Mutating a nanobody against Speckle-type POZ protein-like B

The target was Speckle-type POZ protein-like B from Caerostris, possibly a single domain of it.

Target sequence: MGIISNSIEYSNSMSSVRANKHIKKADDRSTCCGFMKSLKNIYDELLYSYSNGSNKTKYDEKKYSFLTCPSRPLKIALKRLLEDGILSDVCLRVGNESFPVHKSILSSRSPVFKNMFNNDMKEDRTIDISDLDAKLLGDLLLFMYTETVEDLRWESASDLFKASHLYQMMDLAKLCSTYLADNLCKTNVHNALSMSEKFSDENLKLTVQQFISDQSK

Starting nanobody, numbered sequentially along the chain: EVQLQASGGGLVQAGGSLRLSCAASGRTSSIFAMAWFRQAPGKEREFVTAIILRSGFTSYTDSVKGRFTISRDNAKNTVYLEMNSLKPEDTAVYYCATRVRRFAFFRSQPEKYDYWGQGTQVTVSS

This is the structural model for those sequences.
């Protein structure tokens, strides 16, 4: 009984099974996110490595107990992993802000980080990030762990759109592109056109061109 | 409902060492992170170091890296700051601070900390 419930309680699809389980199972397939499955596998591997460590202490067991709770949604567990920095194997730094993070998670979400960790990284220590400020790096990291972005506004969406291309995070780029397209106005349309052309975003470009055309009427 | 008592300051010659401690009392089970800040006369309070209590992760401002070490004793709800190779520019009032909320980004910003100690004077003579 307790063993079976652990693997099931990490899935967001559990809530849709109760009323019409034969039909609802088909609907659960349509809501599955491939990146969230990859993150679950990485999360389980991190916990497995911890549980098989030879030098565990009672303090170590206490600090990991939250992560092993079977009722905790995966997104919340990954956010806590990011906040606490436990099991981290690399630190990113912007000025005085340090971000203890997990190479496996970042590599799974960004080819740029994957390449960065493969090159000249014999000693996992601190990597200085010079092309992002601390707020923008924090937003990027939150998305990599949880697939959420908080408090999007035109300027933050623009900054994240550019950062997502720098780090080759196309799912984030699409989210930001959609926001930019939905929030066009006279004062931002030229910037949106410039970004759409620079990063070859055809859907944003078409939307901007339509907006400009509608204004001439 | 967290009280902080910082101690261990004093006068020391350049090149010397000091150990500061910051003991927390009250509702200490909710403390997420603890930090040291310092303020020299006529200057703004600046970040020195922080530690996330559950993981032991530490961060330092560049000017103290390799010379200062933060450590924790979670059973006593206390953090320590070992200060070695002290310089006259390290002269300041040192404050410990705690954060109870879990958003760990921006640990170098004093407005992110919920409770503050009174401070302890460190003076490094040349």

Every structure and binding outcome here was computed rather than measured.

The first variant carried L53→V/F103→E/S108→A. In the binder, L53 of CDR2 had no regular partner, F103 of CDR3 grazed target E83, and S108 lay against target N96 while hydrogen-bonding to target E97 through both backbone and side chain. Following these mutations, the binder was predicted to bind more tightly, and this became the running best. A108 kept the backbone bond and rested against both N96 and E97, so the serine hydroxyl appeared dispensable. V53 and E103 only brushed the target, and the contacts did not reveal which mutation helped.

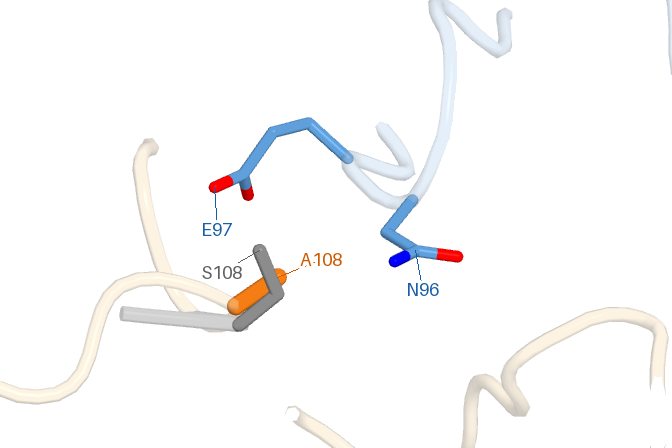
S108→A beside target N96 and E97, with the old side chain gray, the new one orange and target residues blue. In every panel, a dashed line is a polar contact in that particular model; only those that persist from model to model count as bonds in the text.

Next came S59→T/A104→N/R107→H. Binder S59 had skimmed target S98, A104 had sat against target E83, and R107 had made hydrogen bonds to target E97 and the backbone of S98. With these mutations present, the binder's hold was expected to loosen greatly. The variant could not be placed reliably on the target. Asparagine may have crowded the space occupied by alanine's methyl group, although the other mutations could also have contributed.

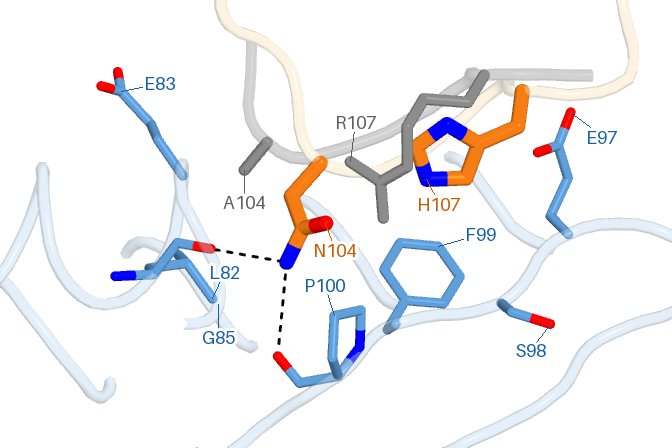
A104→N and R107→H, with target residues including E83, E97 and S98.

F105→Y/R107→T altered two CDR3 residues. F105 had nestled among target L82, F99, G138 and L141, while R107 had bonded to target E97 and S98. The pair likely made a far looser binder than the running best, according to the prediction, and no dependable arrangement emerged. Tyrosine adds a hydroxyl that is costly to bury among nonpolar groups, a plausible cause that could not be separated from the threonine's effect.

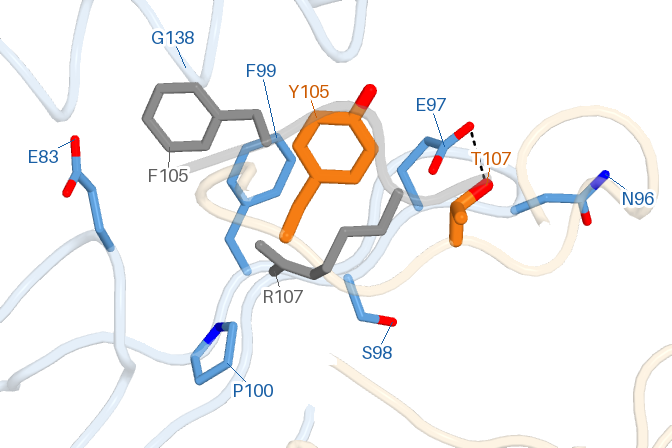
F105→Y and R107→T near target E97, S98, F99 and G138.

V53→P/F105→M changed a binder valine that had only grazed target Y59, along with the same phenylalanine in its hydrophobic pocket. This variant's modelled grip was much looser than before. P53 had no consistent contact, and M105 reached only target F99, losing L82, G138 and L141. A flexible methionine probably could not fill the pocket as a broad ring did, though proline may also have distorted CDR2.

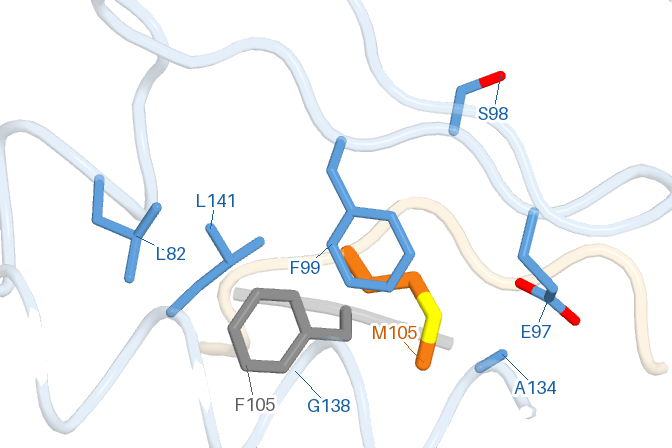
F105→M amid target L82, F99, G138 and L141.

In F57→V/R102→Y/A104→E, the binder's F57 had covered target C91, S98 and P100. R102 had formed salt bridges with target E83 and D84 while lying against the like-charged R80, and A104 had touched E83. Following these mutations, the binder was predicted to bind far less tightly. Its position became uncertain, but charge offered a possible explanation: the variant removed a positive group and added a negative one beside an acidic patch. It also gave up a wide aromatic surface.

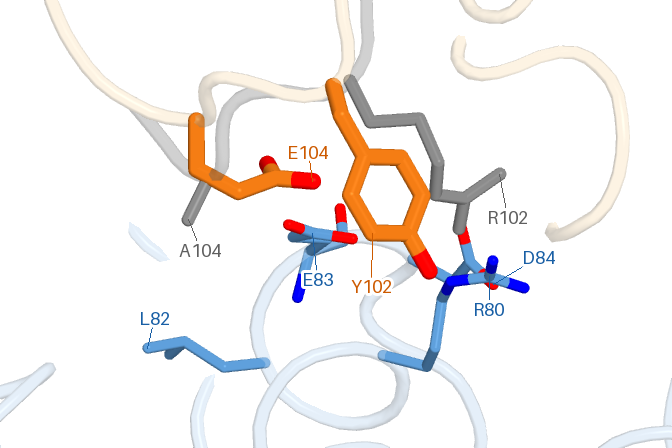
R102→Y and A104→E, laid onto the earlier design's pose beside target R80, E83 and D84.

F32→N/A104→Q/A108→E replaced two binder residues that had leaned on target E83, F32 in CDR1 and A104, plus the alanine beside target N96 and E97. With all three present, the computed hold loosened sharply, leaving no trustworthy contacts to inspect. Glutamate at 108 may have been repelled by E97, and both alanine sites may have lacked room for longer side chains.

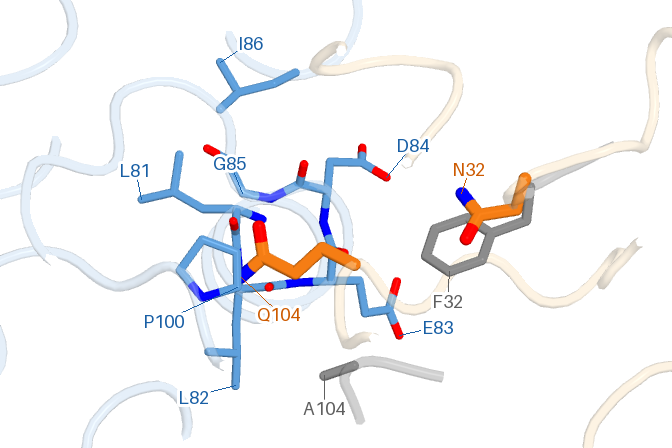
A104→Q and F32→N, superimposed on the earlier design's pose near target L82, E83 and D84.

F57→S/R102→K exchanged the binder's ring over target C91, S98 and P100 and its arginine bridging target E83 and D84. Relative to the running best, the result was predicted to be a much looser binder, with no well-defined placement. Keeping a positive charge at 102 was not enough in this pairing. Lysine cannot reproduce arginine's spread of hydrogen bonds, but losing the ring at 57 might have been sufficient by itself.

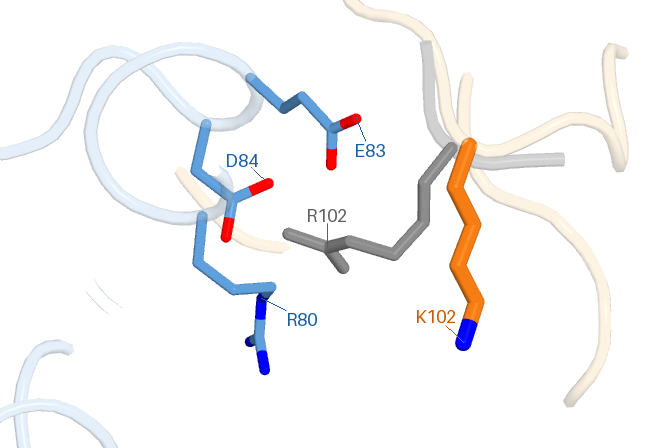
R102→K beside target R80, E83 and D84.

The next variant was F105→Y/R107→H/A108→G. Binder F105 had occupied the hydrophobic pocket, and the backbones of R107 and A108 had both bonded to target E97. Its predicted grip was far looser than before, and the complex could not be modelled with confidence. A buried tyrosine hydroxyl was again a suspect, and glycine may have made the stretch along the target's strand too flexible.

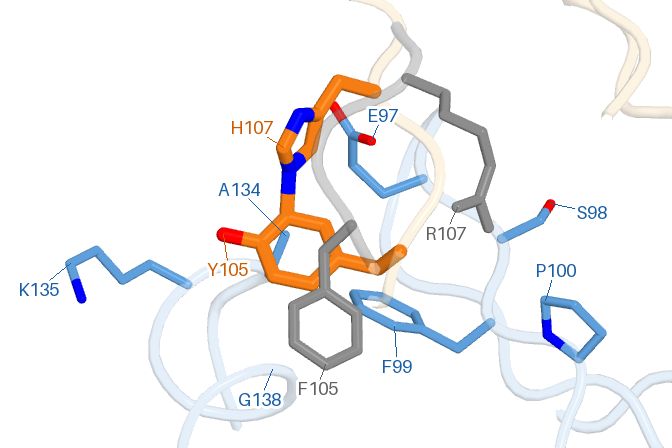
F105→Y and R107→H, with target residues including E97, F99, P100 and G138.

F106→Y/A108→N altered the same loop. Binder F106 had lain against target E97, A134 and K135, with a backbone bond to E97, and A108 had adjoined target N96 and E97. Following these mutations, the binder was expected to bind much less tightly. No reliable structure showed why. Both replacements added bulk and polarity, which may have pushed the loop away from the strand.

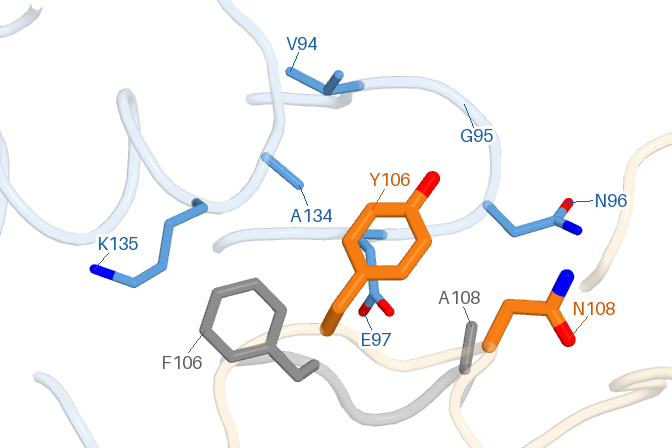
F106→Y and A108→N, laid onto the earlier design's pose near target N96, E97, A134 and K135.

F32→H/A108→V changed the binder's ring beside target E83 and its alanine beside target N96 and E97. With this pair present, the hold was predicted to loosen markedly, and the binding geometry was unresolved. Valine branches close to the backbone and might have obstructed the hydrogen bond to E97, though this variant alone could not apportion the loss.

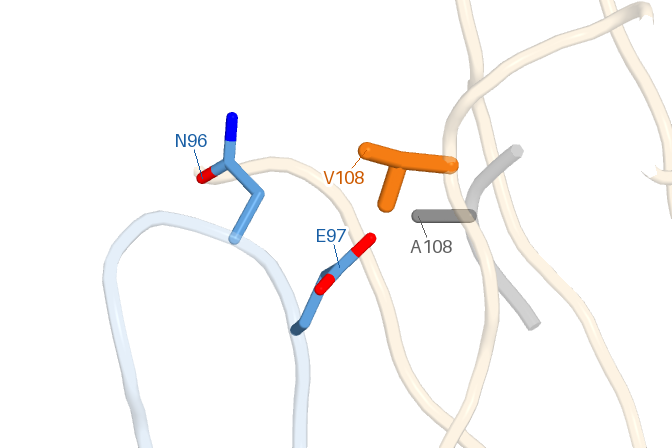
A108→V next to target N96 and E97.

In R54→A/Q109→S, binder R54 had bonded to the backbone of target K63 and touched D84, while Q109 had made only glancing contact with target E97. The mutations likely made a tighter binder, by the prediction, and both were carried into the running best. A54 lost the K63 bond but still met D84, and S109 gained a hydrogen bond to E97. The short serine may have positioned its polar group better than glutamine did, and removing arginine may have eased repulsion near K63. Neither was tested alone.

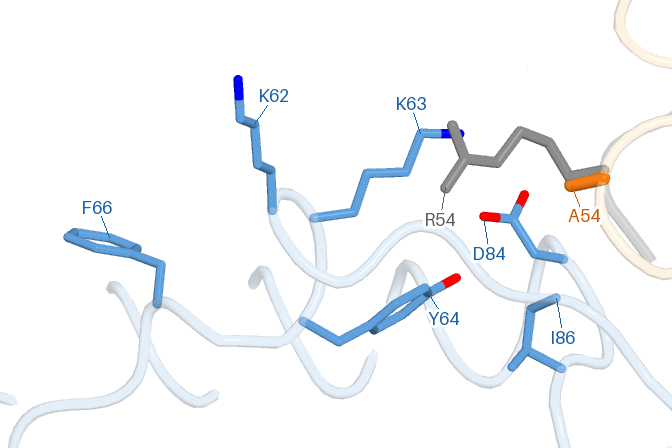
R54→A, with target residues including K63, D84 and I86.

F32→H/R107→Y followed. Binder F32 had rested on target E83, and R107 had bonded to target E97 and S98. This variant's computed grip was tighter than before, making it the running best. H32 and Y107 each formed a hydrogen bond to the backbone of E83, and Y107 kept the backbone bond to E97 while giving up S98. Binder F105 also gained contact with target P100 and lost G138. The new bonds plausibly explained the gain. Since H32 was accommodated here, valine at 108 became the likelier cause of the earlier F32→H/A108→V result.

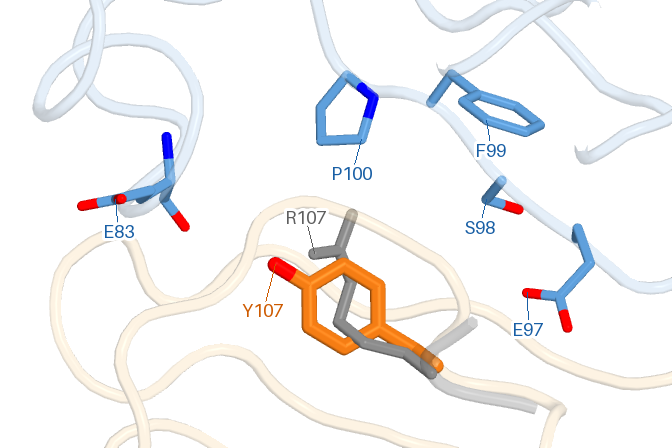
R107→Y among target E83, E97, S98, F99 and P100.

F57→G/R102→K/F105→L involved three separate patches. Binder F57 had covered target C91, S98 and P100, R102 had paired with target E83 and D84, and F105 by now sat among target L82, F99, P100, V101 and L141. Following these mutations, the binder was predicted to bind far less tightly, and it found no convincing position. Removing two rings while altering the salt bridges probably took away too much support at once.

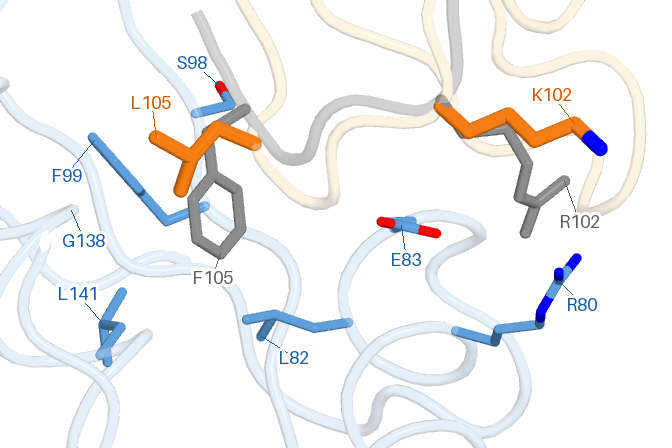
F105→L and R102→K, overlaid on the earlier design's pose near target R80, L82, E83, F99 and L141.

S59→T/F105→L replaced the binder serine that had skimmed target S98, together with the pocket phenylalanine. With both present, the modelled hold loosened. T59 gained a hydrogen bond and closer contact with S98, and binder A54 reached target I86, but L105 touched only target F99 and G138. As with methionine, the contacts with L82 and L141 disappeared, suggesting that poorer filling of the pocket outweighed the gains elsewhere.

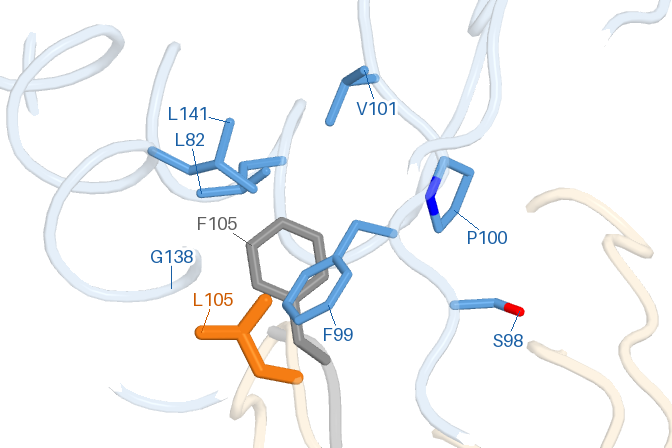
F105→L, with target residues including L82, F99, G138 and L141.

In I52→F/S55→T/S109→G, binder I52 had touched target D84, S55 had bonded to the D84 backbone beside target G85 and I86, and S109 had bonded to target E97 through backbone and side chain. The variant's predicted grip was much looser than before. F52 now met target S98 and P100, T55 met target S88, and G109 scarcely reached E97. Binder F57 shifted toward target S88, D89 and V90, and binder D62 lost its salt bridge with target R93. Extra bulk in CDR2, combined with a lost anchor at 109, may have displaced the binder.

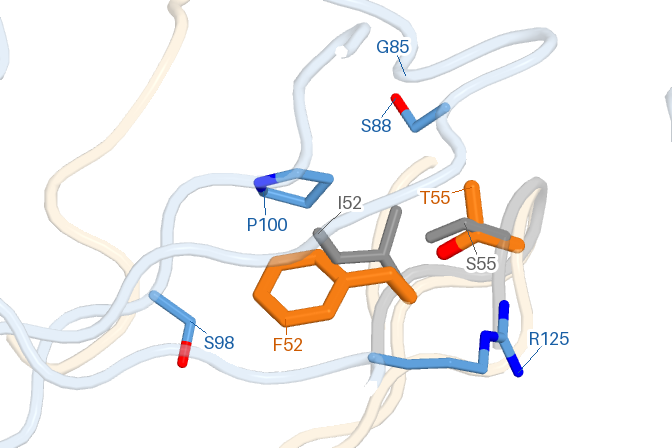
S55→T and I52→F near target G85, S88, S98 and P100, with the old binder laid onto the new pose.

The best design overall combined F32→H/L53→V/R54→A/F103→E/R107→Y/S108→A/Q109→S. It was predicted to bind far more tightly than the starting nanobody, and its interface was modelled with confidence.

Final sequence: EVQLQASGGGLVQAGGSLRLSCAASGRTSSIHAMAWFRQAPGKEREFVTAIIVASGFTSYTDSVKGRFTISRDNAKNTVYLEMNSLKPEDTAVYYCATRVRREAFFYASPEKYDYWGQGTQVTVSS

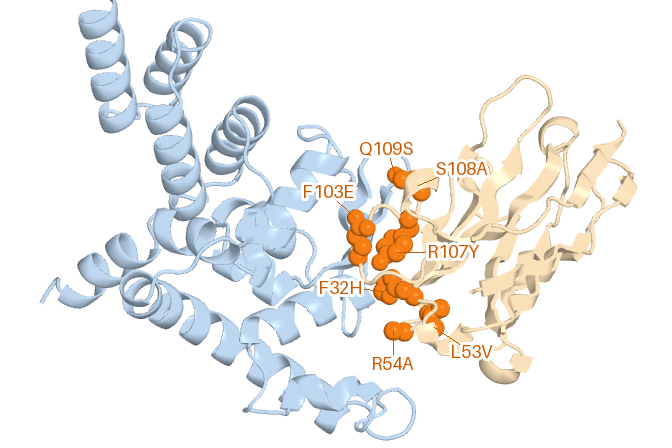
The final complex, with the target pale blue, the binder pale orange and side chains that differ from the start as orange spheres.

Taken together, the predictions favored a binder whose CDR3 filled the target's hydrophobic pocket and ran along its strand at E97. That meant phenylalanine at binder position 105, reaching target L82, F99 and L141, and another at 106, against target A134 and K135. Positions 107 to 109 supplied backbone bonds to E97, with a small alanine at 108 and a hydrogen-bonding serine at 109. Around the target's acidic E83 and D84, the favored binder had arginine at 102, alanine at 104, and H32, S55 and Y107 bonding to the target backbone. Binder F57 added an aromatic surface over target C91, S98 and P100.

The predictions disfavored variants with tyrosine, methionine or leucine at 105, tyrosine at 106, small residues at 57, replacements for R102, larger side chains at 104, glycine or bulkier residues at 108, or added bulk at 52 and 55. Because every variant combined mutations, these preferences remained inferences, with the most consistent support for keeping phenylalanine at 105.